The target is dTDP-4-dehydrorhamnose 3,5-epimerase, a bacterial enzyme that helps make the sugar rhamnose; this is its sequence, possibly one domain of it: MTRHWQRIESLVSGSMEVPGLPGVRLDTIPVFPDPRGTLHELFRVDEVPPGFQPLMACSSWSHSGVVRGPHQHVQQDDYFTFAGPSDFLVALWDARPGAAGADRGWLIEAGQTHPLHIYVPRGVVHGYKNVGSVSGLVVTVTSLLYRGWGRRDPVDEIRHELDPKVPYVFPEV
The binder is a 65-residue minibinder, and its starting sequence is: SEEFDKKEEEIFKELLKELREFYKRVEKNPGMDIEEADKEYLRIYRKFRKKLRKLLEEEEKRLSQ

Co-folded model of the target and the binder:
Amino acid sequence: MTRHWQRIESLVSGSMEVPGLPGVRLDTIPVFPDPRGTLHELFRVDEVPPGFQPLMACSSWSHSGVVRGPHQHVQQDDYFTFAGPSDFLVALWDARPGAAGADRGWLIEAGQTHPLHIYVPRGVVHGYKNVGSVSGLVVTVTSLLYRGWGRRDPVDEIRHELDPKVPYVFPEV
Amino acid sequence: SEEFDKKEEEIFKELLKELREFYKRVEKNPGMDIEEADKEYLRIYRKFRKKLRKLLEEEEKRLSQ
């Protein structure tokens, strides 16, 4: 059970590493309006964290109130885009050996109101909840192919929501 | 298949139990070498991946019959 939650203040420009959570980075997303709508970039190889090698992108749509995760990757790193529709509350825990584990959690608001990329390296447990009133979109760029080349490998994922004694519990809001 | 999904879920639950025991050992040994702890973490995970790979291979053979 998480004893301490740290809510990260909204980032208005630039990038920052999350305090106390090594290697997790937040980047603001420039959104470019035009007469028909908006445009934003999902990633650039000259802007992603050093050593991150994007191989695949996927998107998920979540209805209002839906929680996805918490999940952990052992060999995969993730570069998330939360840029709308809707807003999400993102929860993170550091499950790398020697780190705080489930005792400390970080909360980050991301989405339409606060467009962010969130870089989540392997070993960091993550989940997100659609806290808006409409279905929301999250795009994830990953450093591994889902189930490897030709989908011949097991998925690189620890699904903590399957644990009846799960220590990583998304906070009630 | 429903049977495959159940077997897969059981393997995930075994991993979670073993990881829980691993993290308890780390907590009880505050002088533990972090590099050695990371190696044990990866060993547990690789064991789990071998079980899942075997299950996937069995399912592929079943579907190809």

The binder sets two helices against the target. The site it covers is mostly loop: Q72 and V74, then A95, P97 and G98, then a long stretch from R152 to R159 that includes P154, D156 and I158, with R147, D163 and K165 close by. H160 and L162 sit in a helix. The site is therefore mixed, with greasy spots (V74, P97, P154, I158, L162) beside acidic residues (D153, D156, E157, D163) and basic ones. In the starting design, helix 1 of the binder faces L162, I158, D163 and P97, while helix 2 runs from Q72 and V74 to P154 and D153. The poses, contacts and verdicts below all come from a structure prediction model's view of the interface; none was measured in a laboratory.

Each trial changes the best design so far, which at first is the starting design. What happens when two residues of helix 1 change together, K to T at position 13 and L to M at position 19?

The pair is predicted to bind worse, so the starting design stays in place. Before the change, L19 packs against the target's I158, and K13 only grazes L162. Afterwards the model finds no pose it trusts, so there are no new contacts to compare. Both changes were made at once, and the loss can't be assigned to either.

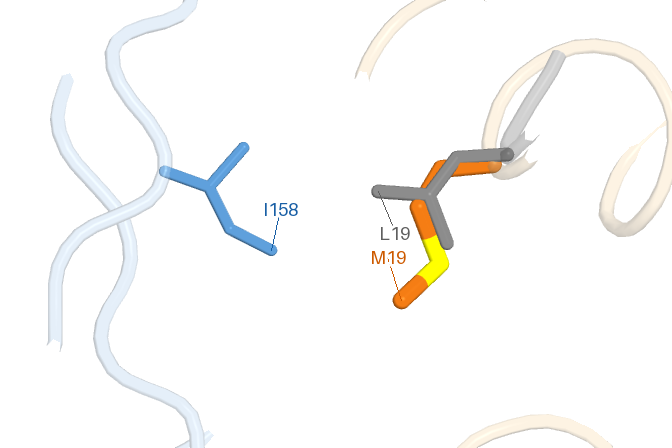
L to M at position 19 near the target's I158, with the old side chain in gray, the new one in orange and the target's residues in blue. Each close-up shows one of several predicted models, with close polar atoms joined by dashes; the text follows the consensus of the predictions, so the two can differ.

Next, what does the model make of F to M at position 22 in helix 1, joined with L to I at position 42 in helix 2?

Predicted binding is reduced, and the best design so far is kept. F22 had been resting on the target's P97, while L42 made only slight contact with V74. With both changes the pose is no longer confident. An aromatic ring often suits a proline, so losing F22 may matter, but the two changes are not separated here.

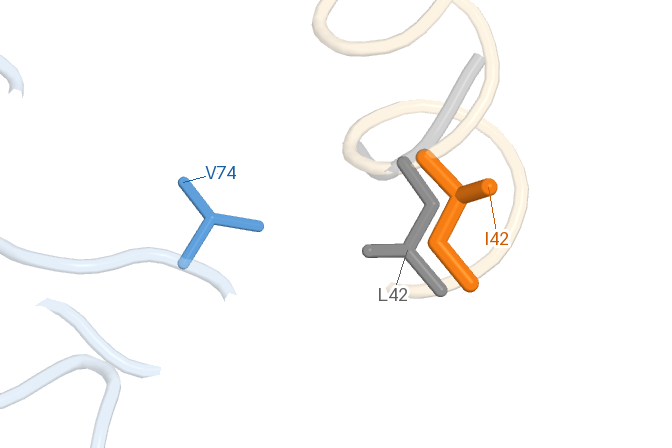
L to I at position 42 near the target's V74, with the variant laid onto the earlier design's pose.

Position 45 lies in the middle of helix 2. How does the design fare with Y to R there?

It is predicted to bind worse, and the change is not carried forward. Y45 does two jobs in the best design so far: it packs against the target's V74 and D156, and it hydrogen-bonds to D156. The arginine variant yields no reliable pose. Arginine's positive charge might seem welcome beside D156, but it probably can't replace the tyrosine's ring against V74.

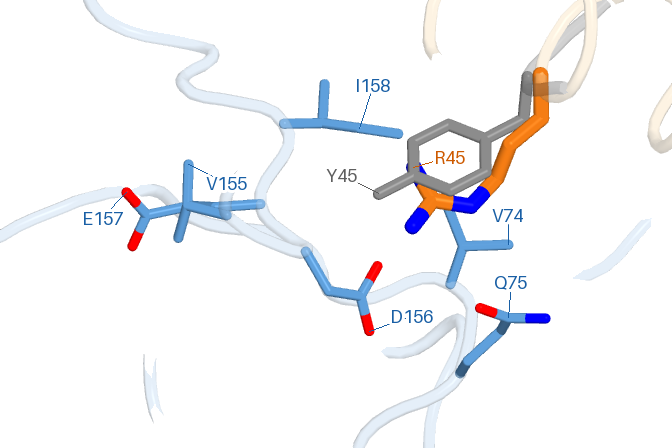
Y to R at position 45, laid onto the earlier design's pose, among the target's V74, Q75, V155, D156, E157 and I158.

And if the same position goes from Y to L, a side chain that is greasy rather than charged?

This change too is predicted to diminish binding, and Y45 stays. The original contacts are the same ones, packing on V74 and D156 plus the hydrogen bond to D156, and again the model commits to no pose. Leucine is nonpolar but can't form a side-chain hydrogen bond, which likely leaves D156 without its partner.

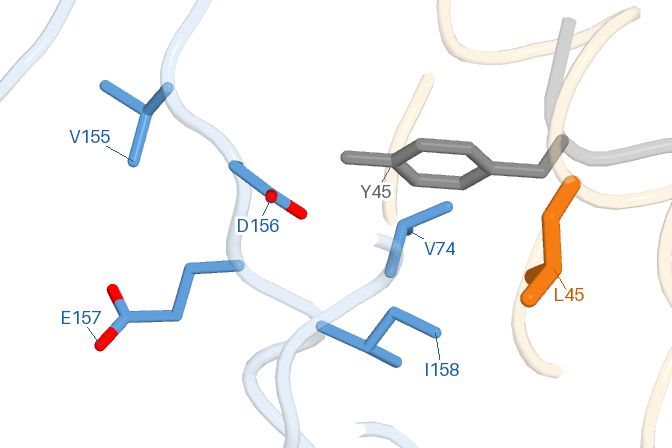
Y to L at position 45 near the target's V74, V155, D156, E157 and I158.

Back in helix 1, what is the effect of R to S at position 20?

Predicted binding is reduced, so the best design so far remains the starting one. R20 forms a salt bridge with the target's D163 and also lies against K165. Serine is short and uncharged, and with it the predicted pose loses its confidence. The likely reason is the lost positive charge opposite D163, perhaps along with the lost reach.

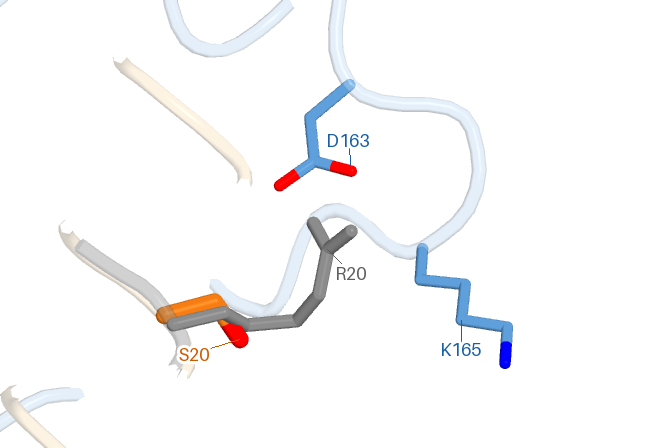
R to S at position 20, laid onto the earlier design's pose, near the target's D163 and K165.

Does R to M at position 20, which keeps a long side chain but drops the charge, fare any differently?

No: it is predicted to bind worse as well, and R20 is retained. The starting contacts are again the salt bridge to D163 and the packing on K165, and again no dependable pose appears. Since methionine is long but neutral, length alone seems not to be enough, which points toward the charge.

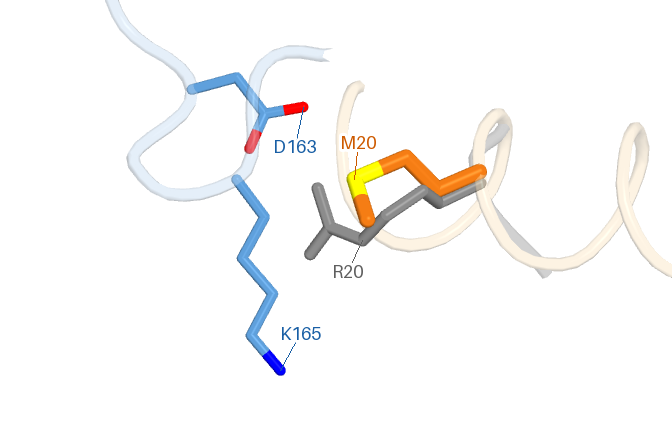
R to M at position 20, laid onto the earlier design's pose, near the target's D163 and K165.

Now two changes on different helices: L to F at position 16 in helix 1 and R to M at position 49 in helix 2. How does the pair do?

The pair is predicted to bind far better, and it becomes the best design so far. L16 had packed on the target's H160, L162 and D163; F16 keeps all three and adds I158. R49 had hydrogen-bonded to the backbone of P154 while packing on it; M49 keeps only the packing. Elsewhere, L15 now reaches I158, and Y45 gains both packing on I158 and a hydrogen bond to the backbone of E157, while L19 lets go of I158. The larger ring at 16 may help cover this greasy patch, but the trial doesn't show how much each change contributes.

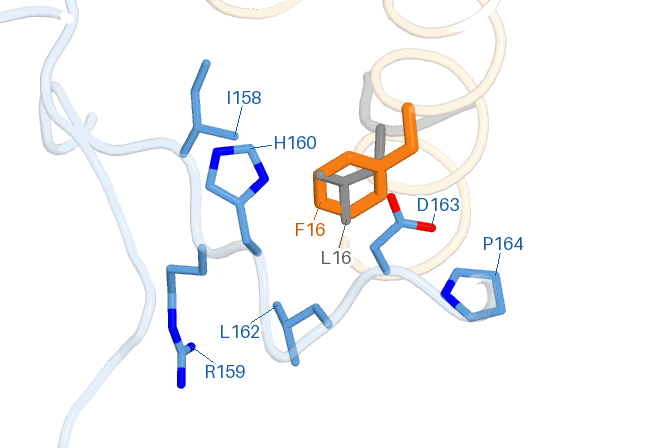
L to F at position 16 near the target's I158, R159, H160, L162, D163 and P164.

With F16 and M49 in place, what does F to Y at position 12, near the start of helix 1, do?

It is predicted to boost binding, and Y12 joins the best design so far. The contacts say little about why. Both side chains pack on the target's L162, no new hydrogen bond appears, and F16 even loses its touch on I158. Tyrosine keeps the aromatic ring and adds a polar hydroxyl, which may suit a position at the edge of a mixed surface, but that is only a guess.

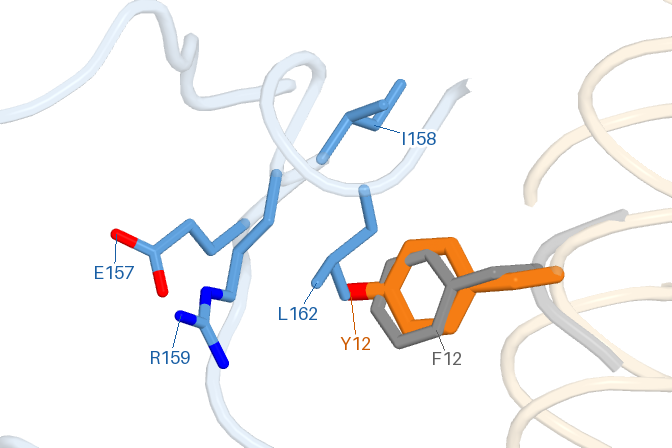
F to Y at position 12 near the target's E157, I158, R159 and L162.

Position 48, in helix 2, is another phenylalanine. What follows from F to L there?

The variant is predicted to bind worse, and F48 is kept. F48 makes only marginal contact with the target's E157, and L48 has no lasting contact with the target at all. So slight a change at the interface hardly accounts for the result. The cause may lie inside the binder, but the contacts don't show it.

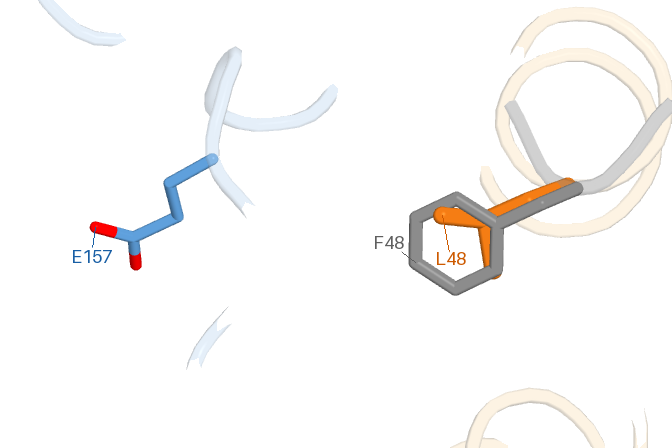
F to L at position 48 near the target's E157.

What if one positive side chain replaces another, R to K at position 53 in helix 2?

Predicted binding is roughly unchanged, so the best design so far stands. R53 holds a salt bridge with the target's D153 and packs on both D153 and P154. K53 keeps the salt bridge and the packing on P154. Because lysine carries the same charge, the main interaction probably survives the swap.

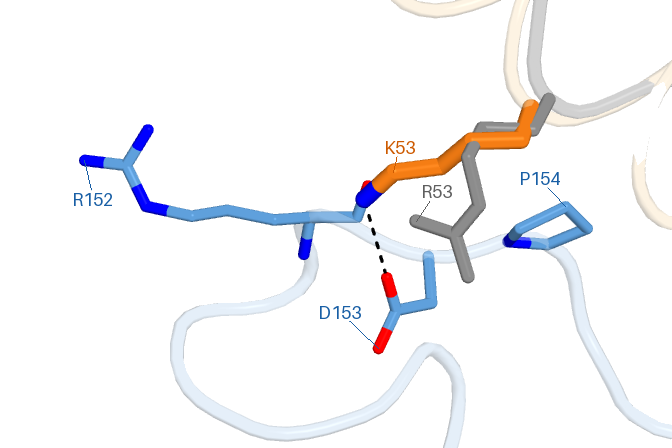
R to K at position 53 near the target's R152, D153 and P154.

Further along helix 2, how does L to I at position 56 compare?

There is no clear difference in predicted binding, and L56 remains. Leucine and isoleucine both pack on the target's P154, which makes sense for two greasy side chains of the same size. A new salt bridge also appears between the binder's E60 and the target's R147, yet it brings no visible gain in the ranking.

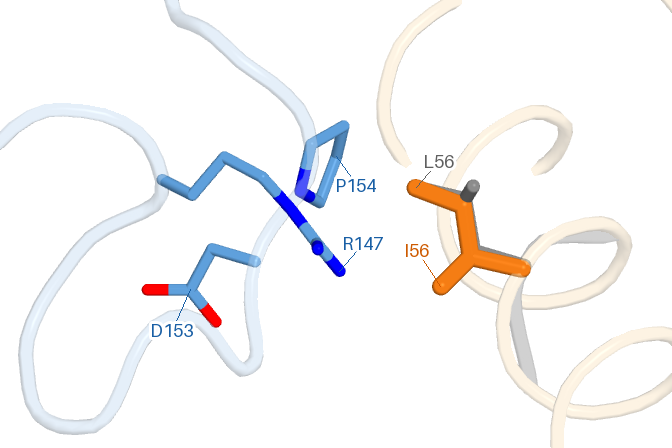
L to I at position 56 near the target's R147, D153 and P154.

Position 41 sits in the first half of helix 2. What does Y to V do there?

It is predicted to bind worse, and Y41 is retained. Y41 hydrogen-bonds to the target's Q72 and packs on P97. V41 loses the hydrogen bond and just brushes P97, although the binder's A37 and D38 move onto that proline. The likely problem is that valine is too small to fill the space of an aromatic ring, and the neighbors don't make up for it.

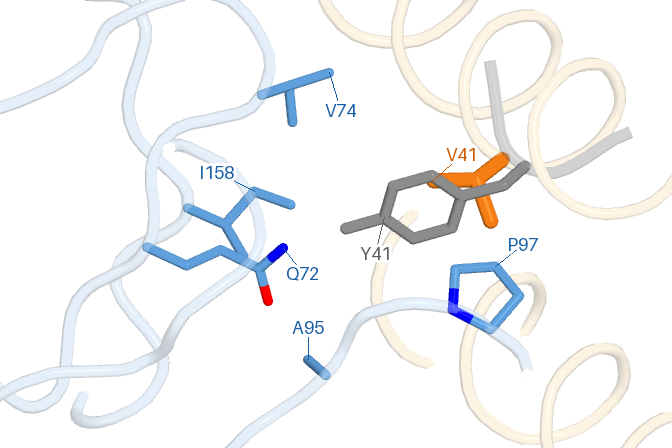
Y to V at position 41 near the target's Q72, V74, A95, P97 and I158.

Late in helix 1, what comes of Y to M at position 23?

Predicted binding is about the same, and the change is not adopted. Y23 hydrogen-bonds to the backbone of the target's A95; M23 gives that up and packs on P97 instead. Meanwhile Y12 picks up a hydrogen bond to the backbone of R159, and F16 touches I158 again. A greasy contact seems to stand in for a polar one, with no net gain.

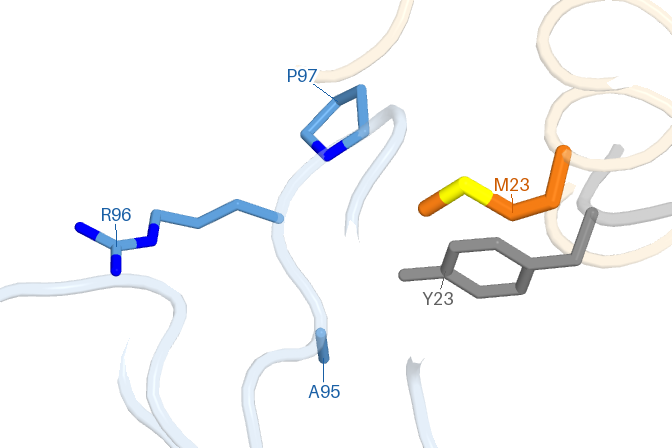
Y to M at position 23 near the target's A95, R96 and P97.

Consider another pair, L to S at position 15 in helix 1 and L to A at position 56 in helix 2. What is the verdict?

The pair is predicted to bind far worse, and both leucines stay. L15 packs on the target's I158, and L56 on P154. With serine and alanine in their places, the model can't settle on a confident pose. Two greasy side chains have been swapped for small ones, one of them polar, so lost nonpolar contact is the likely reason. How the damage divides between them is unknown.

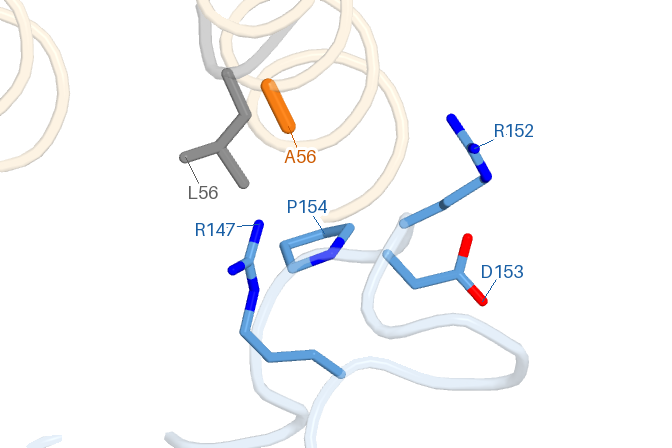
L to A at position 56 near the target's R147, R152, D153 and P154.

Position 16 now holds a phenylalanine. What if it goes from F to N?

Predicted binding is more or less unchanged, and F16 is kept. F16 packs on the target's H160, L162 and D163; N16 replaces all of that with a hydrogen bond to the backbone of R159. Other contacts shift too. E9 reaches L162, Y12 reaches E157 and L19 reaches I158, while L15 and Y45 let go of I158 and R53 stops packing on D153. These gains may offset the losses, so the large ring at 16 looks useful rather than essential.

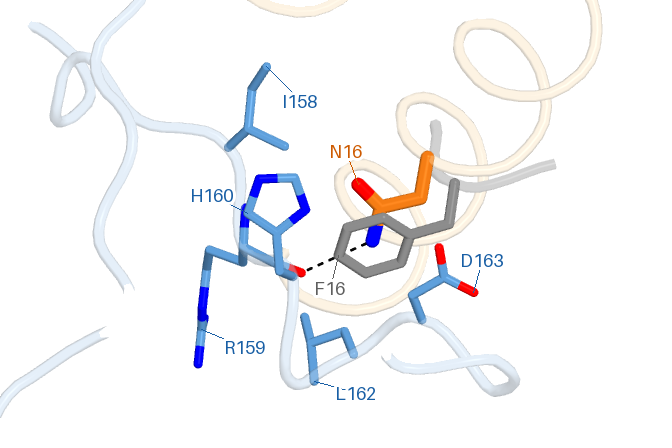
F to N at position 16 near the target's I158, R159, H160, L162 and D163.

Returning to position 23, what does a charged side chain do, with Y to R?

The ranking barely moves: predicted binding is about the same, and Y23 stays. The hydrogen bond to the backbone of A95 disappears, and R23 has only faint contact with the target's P167 and Y168. L19 does regain its packing on I158. It appears that the bond to A95 contributes little on its own.

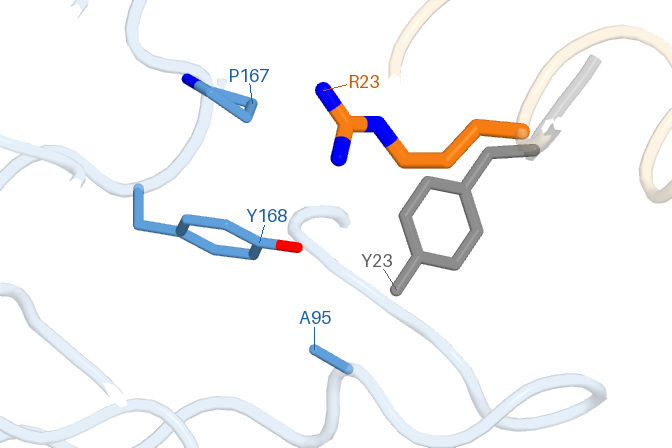
Y to R at position 23 near the target's A95, P167 and Y168.

What about enlarging a small residue, A to L at position 37, near the start of helix 2?

This is predicted to leave binding at about the same level, and A37 is kept. The alanine scarcely meets the target's P97, whereas L37 packs on it properly. Y12 also gains a hydrogen bond to the backbone of E157. More greasy surface against P97 is plausible chemistry, but here it earns no predicted advantage.

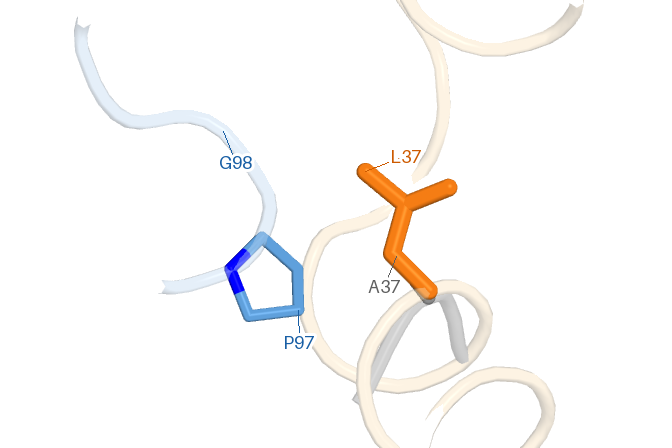
A to L at position 37 near the target's P97 and G98.

Position 41 comes up again. How does Y to F, which removes only the hydroxyl, turn out?

It is predicted to bind better, and F41 enters the best design so far. Y41's hydrogen bond to Q72 and its packing on P97 are both gone, and F41 packs on the target's V74 instead. Y12 gains a hydrogen bond to the backbone of E157. A ring without a polar group probably suits the greasy V74 well, and the bond to Q72 seems dispensable.

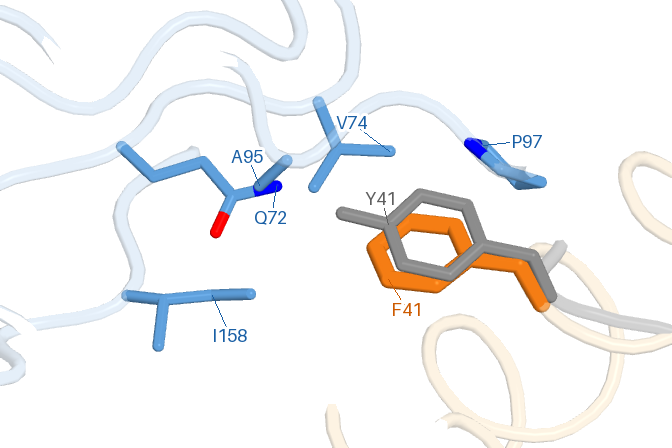
Y to F at position 41 near the target's Q72, V74, A95, P97 and I158.

Finally, what does V to I at position 26, toward the end of helix 1, change?

Predicted binding is essentially unchanged, and V26 remains. The valine makes only passing contact with the target's G98, while the slightly larger isoleucine packs on P97. As with leucine at 37, an extra greasy touch on this proline doesn't register as an improvement.

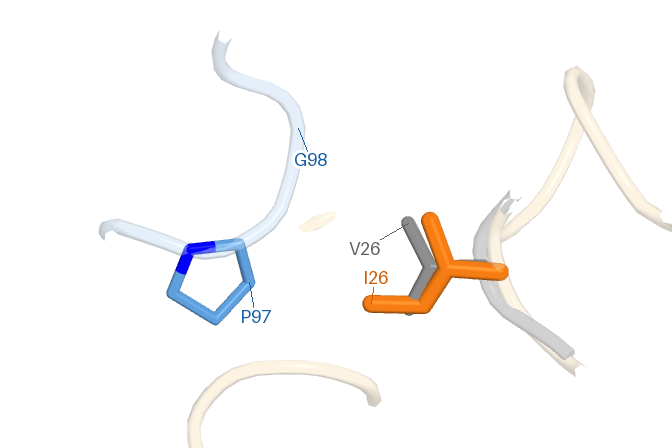
V to I at position 26 near the target's P97 and G98.

Which design ends up on top? It is the one with four changes from the start: F to Y at 12, L to F at 16, Y to F at 41 and R to M at 49. It is predicted to bind far better than the starting design, with a confident interface, and its sequence is: SEEFDKKEEEIYKELFKELREFYKRVEKNPGMDIEEADKEFLRIYRKFMKKLRKLLEEEEKRLSQ

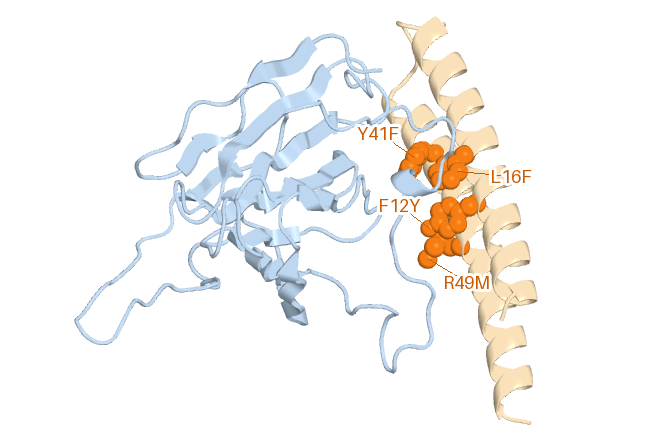
The whole final complex, with the target in pale blue, the binder in pale orange and the side chains that differ from the start as orange spheres.

What, then, does this target want from a binder, as far as the predictions go? They favor a greasy, ring-rich surface with a few well-placed charges.

On helix 1, position 20 calls for arginine's positive charge opposite the target's D163; both neutral replacements are predicted to be worse. Position 12 does best with tyrosine against L162. A phenylalanine at 16 arrives with a large predicted gain, but alongside the change at 49, and asparagine later does about as well there, so its own share stays open. Position 23 is tolerant, accepting methionine or arginine at no clear cost.

On helix 2, tyrosine at 45 looks hard to replace, since it combines a ring near V74 and I158 with hydrogen bonds to D156 and the backbone of E157. Position 41 wants an aromatic ring, with phenylalanine favored over tyrosine and valine too small. Position 53 needs a positive charge facing D153, and lysine appears to serve as well as arginine. Position 56 takes leucine or isoleucine against P154. Phenylalanine is preferred to leucine at 48, though the contacts don't say why.

What to avoid is losing the charge at 20, or giving up the ring at 41 or 45. Shrinking 15 and 56 together is also predicted to be very costly, and the paired changes at 13 and 19, and at 22 and 42, are unfavorable without showing which member is to blame. Extra bulk toward P97, from position 26 or 37, seems harmless but brings no predicted benefit.